Researcher: The target is a Tetracyclin repressor-like C-terminal domain-containing protein from Eubacteriales.

Target sequence: MSSFEQAPGKEQGARLLELLLQSLEQWQKVSSRPDAVACAAFLHGQIYGLATALRLFFPGPGNLGEQAALALRPLLTQHHCDCAPANKKGDL

Starting minibinder: SEKKELIKEIKITIKLSEEILETLKELPKINPDKIYYARPILEAALKHLRKFMKIIEEAIEKEKKKQ

Predicted complex (target, then binder):
Amino acid sequence: MSSFEQAPGKEQGARLLELLLQSLEQWQKVSSRPDAVACAAFLHGQIYGLATALRLFFPGPGNLGEQAALALRPLLTQHHCDCAPANKKGDL
Amino acid sequence: SEKKELIKEIKITIKLSEEILETLKELPKINPDKIYYARPILEAALKHLRKFMKIIEEAIEKEKKKQ
């Protein structure tokens, strides 16, 4: 018994994905503001947490978790500067 | 000025988080352990964001009174 066919909550999962997309849109609006660092950080964590939750509750190809992971791609691409990949492999 | 626009965006952000919390409350018990972890984390984040918004509003009001 796994999936969304028997799991009540598929509608709520789809709503959470919708809210994730709206959170991403909001993040894009505030991420360029130097005075909105805390708000952008909160939205980043909210988006990531929602995507993680959707992968846990609705796993598998073609399910809400995969859709959430795909929706995150613009966030990962825009956040691609030096913050994450440079992670200081101990070069200095 | 720009702080008022920031507060507007923060208020929109808080409303999104509140809708997420309401949706989580309506979510059936697909897996109580996983939902149980997710809800408290989001509630804590919302509480901190509300505090941040209040600090910004107070700073804006103090700037208006310094004229």

Modeller: All structures and binding effects here are predictions; none are measured.

Researcher: What happens to binding with the binder substitutions L16P and I20V?

Modeller: It likely drops sharply, and no reliable complex emerges. Both sit in binder helix 1, where L16 touches target Q22 and I20 lies against target L19, Q46 and L50. Proline may disrupt the helix and valine shortens a hydrophobic contact, but their effects can't be separated. We keep the starting sequence as the working design.

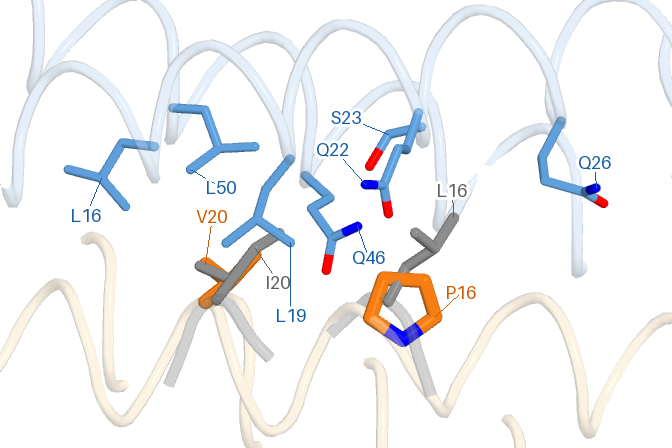
L16P and I20V near target L19, Q22, Q46 and L50, with old side chains gray, new ones orange and target residues blue. Dashes in these pictures mark polar contacts in a single prediction; the description keeps to bonds found in a majority of the models.

Researcher: Is E9D worth synthesizing if I want tighter binding?

Modeller: Probably not; predicted binding looks unchanged. In helix 1, aspartate keeps glutamate's hydrogen bond to target Q26 and contact with V30, and adds a salt bridge to R33. That brings no evident gain, so the working design stays.

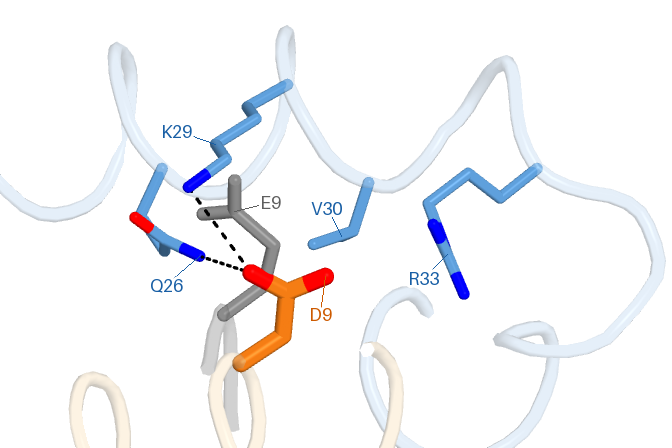
E9D with target Q26, K29, V30 and R33.

Researcher: Would T13F, T23W and K34L together compromise the binder's hold?

Modeller: Yes, likely severely, with no dependable pose. In helix 1, T13 nestles against target C39, F42 and L43, and T23 against Q12, R15 and L16, while the binder's loop residue K34 touches target F57. Large rings may not fit where the threonines do, though no substitution is isolated. None is kept.

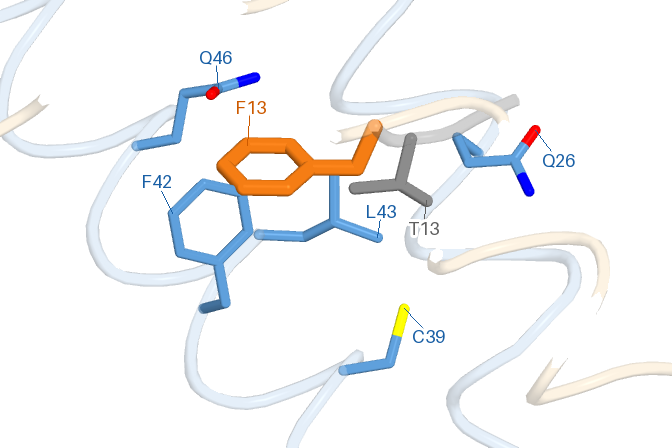
T13F laid onto the earlier design's pose, near target C39, F42 and L43.

Researcher: Is E9D with S17A and A38F predicted to improve on the working design?

Modeller: Yes, a predicted improvement, and it becomes the working design. Binder D9 forms salt bridges with target K29 and R33. Binder A17 gives up serine's hydrogen bond to target Q46 but still touches F42. In helix 2, phenylalanine reaches target G49 and L50, where alanine had no steady contact. Since E9D alone was neutral, the gain probably involves S17A, A38F or both.

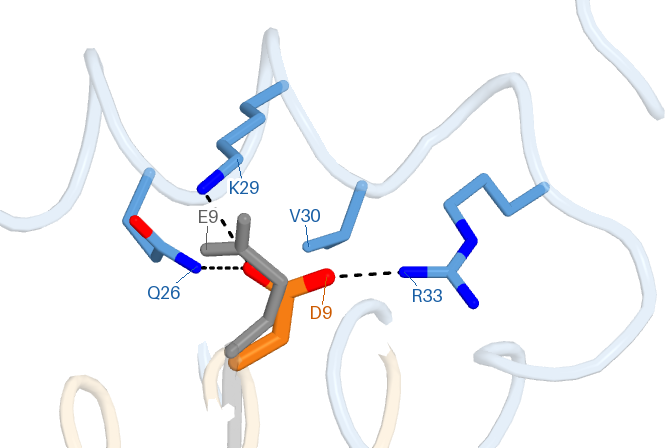
E9D beside target Q26, K29, V30 and R33.

Researcher: What does E2S do to binding?

Modeller: It likely goes up, and we carry S2 forward. At the start of binder helix 1, glutamate sits near the target's equally negative D35. Serine only grazes R33 and D35, so the benefit plausibly comes from removing repulsion.

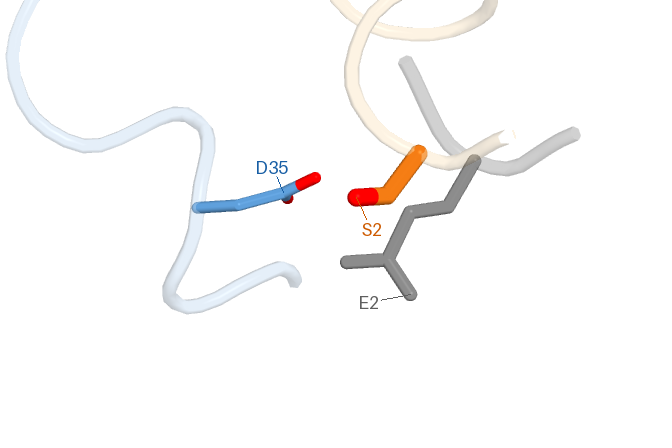
E2S near target D35.

Researcher: Is L49A worth making for tighter binding?

Modeller: No, it probably binds far worse, so L49 stays. This helix 2 leucine rests on target F42. Alanine still touches that ring, but binder A45 and L46 lose contact with it, and binder F38 leaves target L50. Leucine's bulk seems to help seat the whole helix.

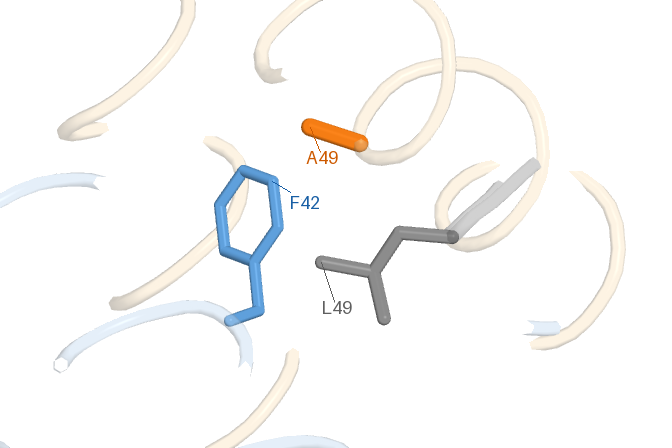
L49A against target F42.

Researcher: Would F38Q weaken the hold?

Modeller: Yes, likely by a lot. The binder's phenylalanine covers target G49 and L50, whereas glutamine only brushes G49, and binder L46 also loses target F42. Glycine leaves a flat surface that probably suits a hydrophobic ring better than a flexible amide. We keep F38.

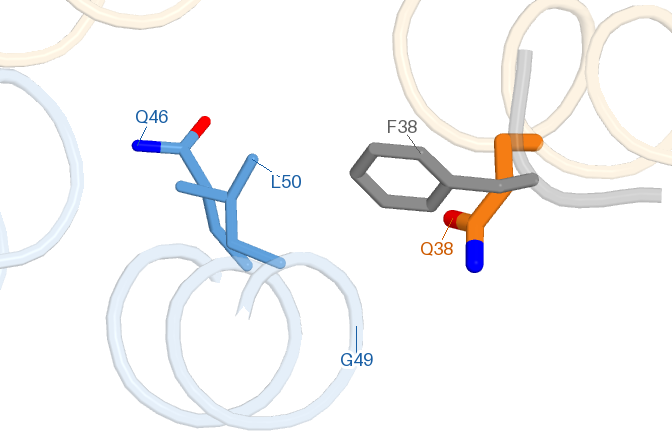
F38Q near target Q46, G49 and L50.

Researcher: Does T13S improve on the working design?

Modeller: No, it is a predicted step backward. Binder T13 contacts target C39, F42 and L43, while serine retains only L43. Threonine's methyl group apparently fills a small hydrophobic space, so it stays.

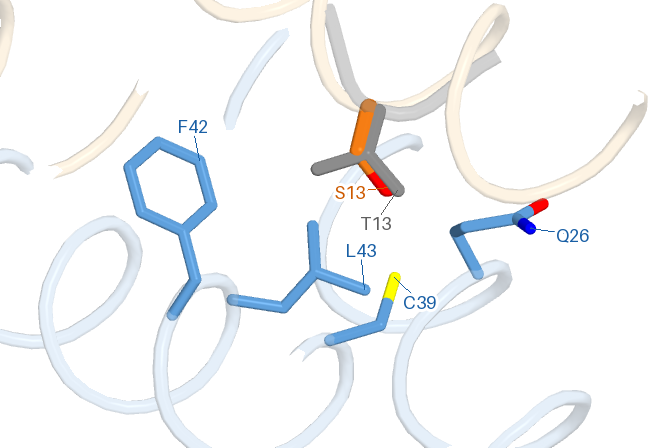
T13S with target C39, F42 and L43.

Researcher: How does binding respond to N31Y?

Modeller: It likely rises, and Y31 joins the working design. In the binder's loop, asparagine touches only target F57. Tyrosine lies against P8, F57 and F58 and hydrogen-bonds to the P8 backbone. A ring with a polar tip seems well matched to these nonpolar side chains and the available backbone beside them.

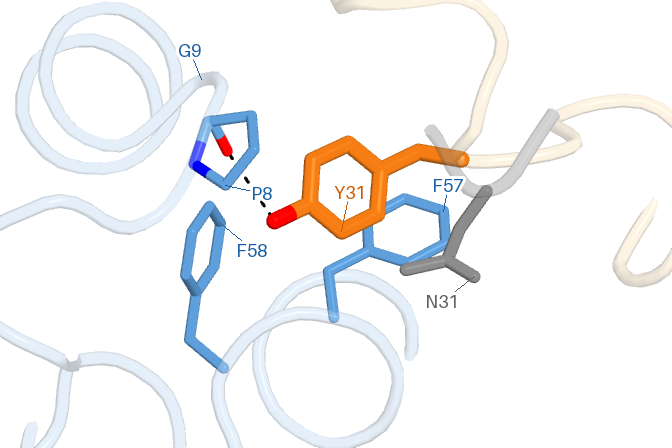
N31Y among target P8, G9, F57 and F58.

Researcher: Is D9S worth synthesizing?

Modeller: No, it probably binds much worse, and we keep D9. Serine preserves the hydrogen bond to target Q26 but loses the salt bridges to K29 and R33 and the contact with V30. With glutamate and aspartate performing alike earlier, negative charge appears to be what this basic patch favors.

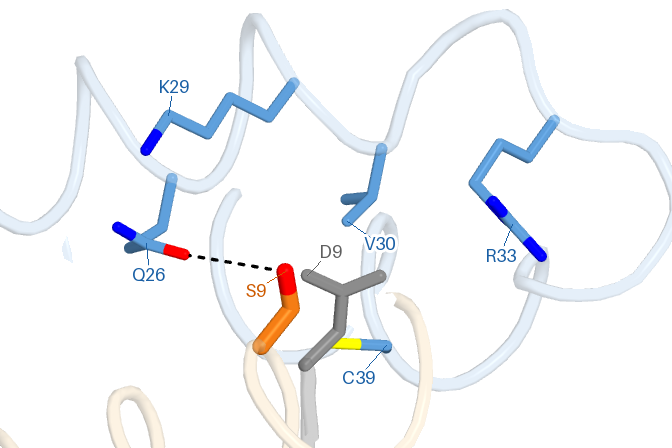
D9S near target Q26, K29, V30 and R33.

Researcher: Would T23F with L49F compromise the hold?

Modeller: Yes, likely badly; no trustworthy pose appears, and both are dropped. Binder T23 fits against target Q12, R15 and L16, and binder L49 against target F42. Either ring could crowd its site. The earlier design containing T23W also lost its pose, but neither design isolates position 23.

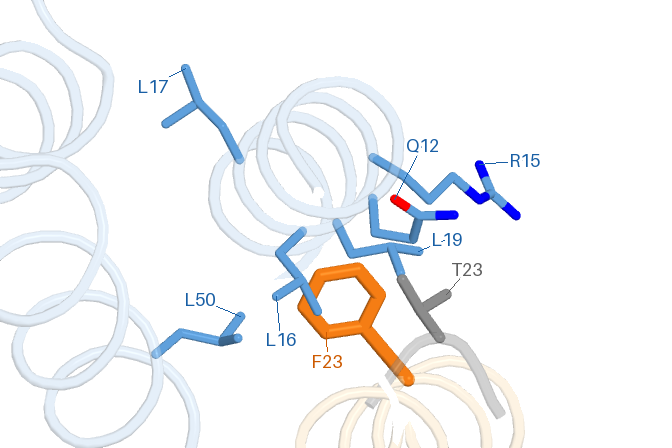
T23F laid onto the earlier design's pose, near target Q12, R15 and L16.

Researcher: Is I20T with L42H predicted to be an improvement?

Modeller: No, a large predicted step backward, so neither is kept. Binder T20 still meets target Q46 and L50 but loses L19. In helix 2, binder L42 touches target F42 and Q46, whereas histidine here finds no steady partner. Hydrophobic contact thins on both helices, and this design can't apportion the loss.

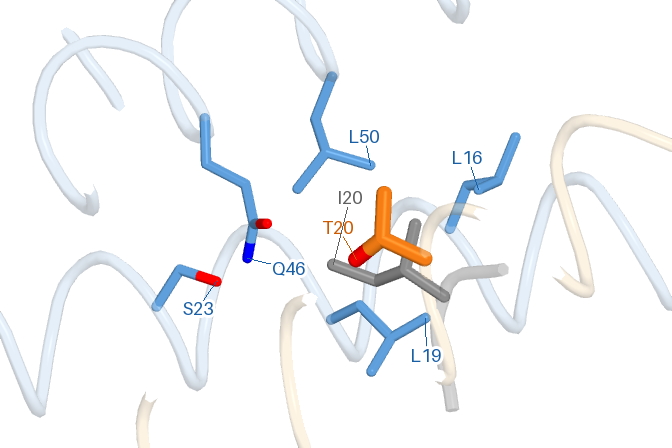
I20T with target L19, Q46 and L50.

Researcher: What happens with I30K, F38Y and A45V?

Modeller: Binding likely falls steeply, and the working design stands. At the end of helix 1, lysine adds target G9 and Q12 to isoleucine's contact with P8. But binder Y38 touches target F57 in place of G49 and L50, and binder V45 loses alanine's contact with target F42. Helix 2 seems to shift, perhaps because of the added hydroxyl or the branched valine.

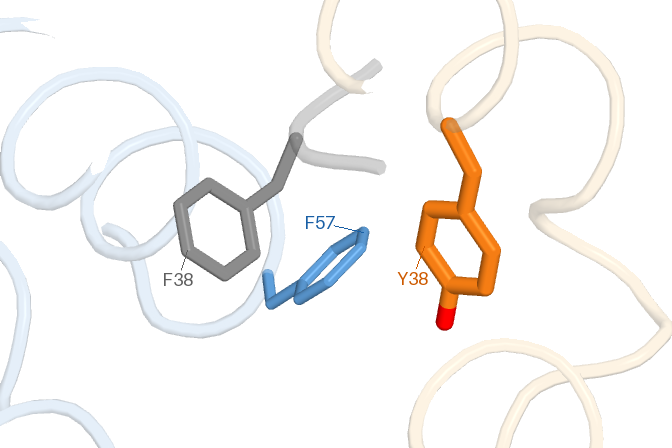
F38Y near target F57, with the old binder laid onto the new pose.

Researcher: Is L27F worth making for a tighter binder?

Modeller: No, it probably binds worse, so we retain L27. Late in helix 1, leucine touches target Q12 and F57, and phenylalanine adds L16 and F58. However, binder Y31 loses its hydrogen bond to target P8 and its packing on P8 and F58. The new ring may displace a more valuable neighbor.

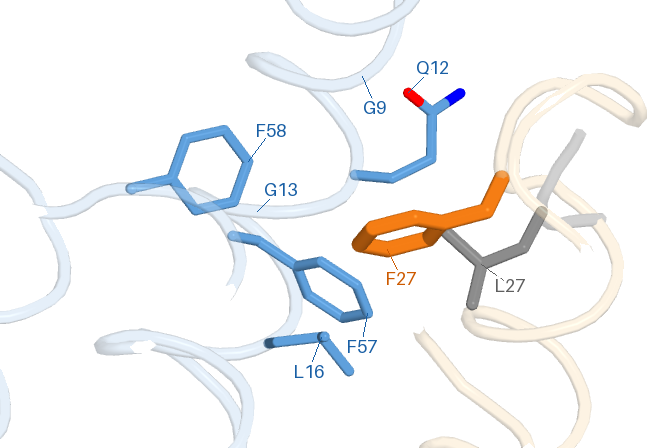
L27F among target Q12, L16, F57 and F58.

Researcher: Would Y31F loosen the hold?

Modeller: Yes, it likely would. Phenylalanine stays on target F57 and F58 and touches G9, but loses P8, including the backbone hydrogen bond. That suggests tyrosine's hydroxyl helps anchor the binder's loop, and Y31 stays.

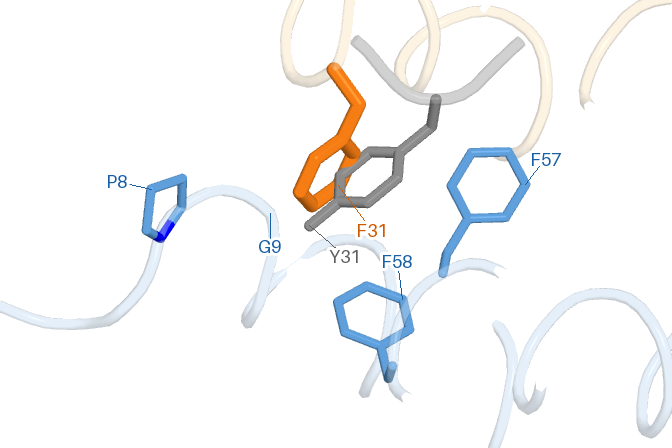
Y31F near target P8, G9, F57 and F58.

Researcher: Does L42H with F52Y improve on the working design?

Modeller: Yes, it is predicted to, and both are carried forward. Binder H42 keeps leucine's contacts with target F42 and Q46 and adds a hydrogen bond to Q46. Further along helix 2, Y52 touches target A38, as phenylalanine did. Binder K34 also gains a hydrogen bond to the target's L56 backbone. Neither substitution earns sole credit, but histidine can evidently fit here, which casts suspicion on I20T in the earlier pairing.

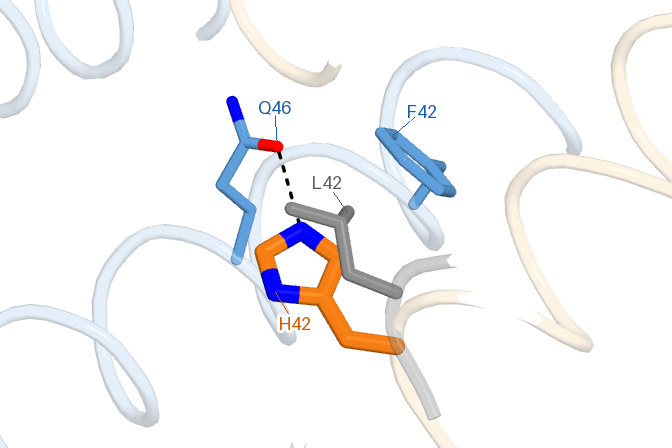
L42H with target F42 and Q46.

Researcher: What does L49F do on its own?

Modeller: Binding likely drops greatly, so L49 remains. Phenylalanine extends beyond target F42 to A38 and C39, yet far away binder L27 loses target G9 and F58, and binder Y31 loses its packing on P8. The ring may tilt the binder. With alanine also poor, this site seems to need leucine's intermediate size.

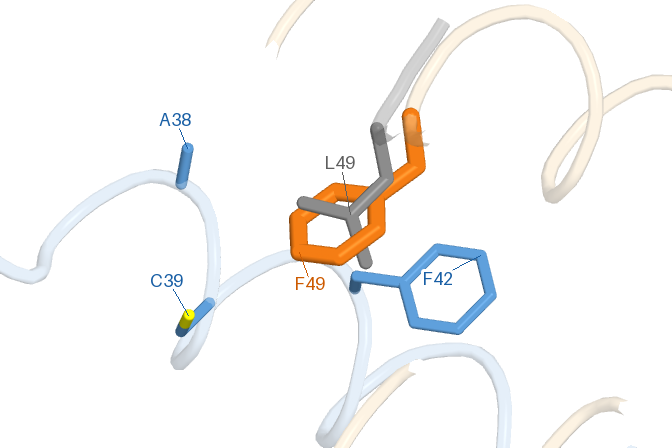
L49F against target A38, C39 and F42.

Researcher: Is the design with E5R, I20T and I35A worth synthesizing?

Modeller: No, it probably binds far worse, and none is kept. Early in helix 1, E5 only skims target R33, and arginine puts a like charge against it. Binder T20 retains target L50 but loses L19 and Q46. In the loop, A35 gives up isoleucine's faint contact with target L56 and F57. Repulsion and lost packing could both contribute.

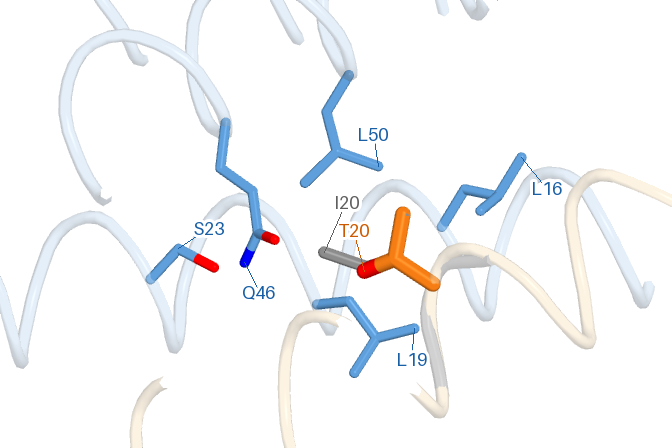
I20T near target L19, Q46 and L50.

Researcher: Which design is best overall?

Modeller: The one carrying E2S, E9D, S17A, N31Y, A38F, L42H and F52Y. Its modelled interface is confident, and it is predicted to bind far better than the start.

Final sequence: SSKKELIKDIKITIKLAEEILETLKELPKIYPDKIYYFRPIHEAALKHLRKYMKIIEEAIEKEKKKQ

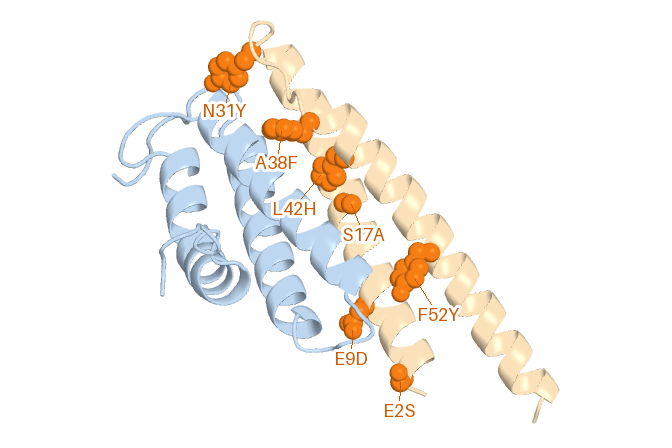
The final complex, with the target pale blue, the binder pale orange and side chains that differ from the start as orange spheres.

Researcher: What does this target want from a binder?

Modeller: The predictions favor closely fitted packing around target F42, with threonine at binder position 13 and leucine at 49, supported by A17, A45 and L46. They favor an acidic residue at binder 9, facing target K29 and R33, and a small neutral one at 2, which in the final model hydrogen-bonds to target D35.

In the binder's loop, they favor tyrosine at 31, whose ring meets target F57 and whose hydroxyl can reach the P8 backbone, with leucine beside it at 27. Phenylalanine is preferred to glutamine at binder 38, although its contact moves to target T52 in the final model. Binder H42, bonding to target Q46, is favored together with Y52. Keeping binder I20 and T23 looks prudent, though both were only changed alongside other residues.

The predictions argue against shrinking binder 13 or 49, removing the charge at 9 or the hydroxyl at 31, and putting phenylalanine at 27 or 49, where extra local contacts come with losses elsewhere. Proline within helix 1 and like charges facing target R33 or D35 are probably best avoided too.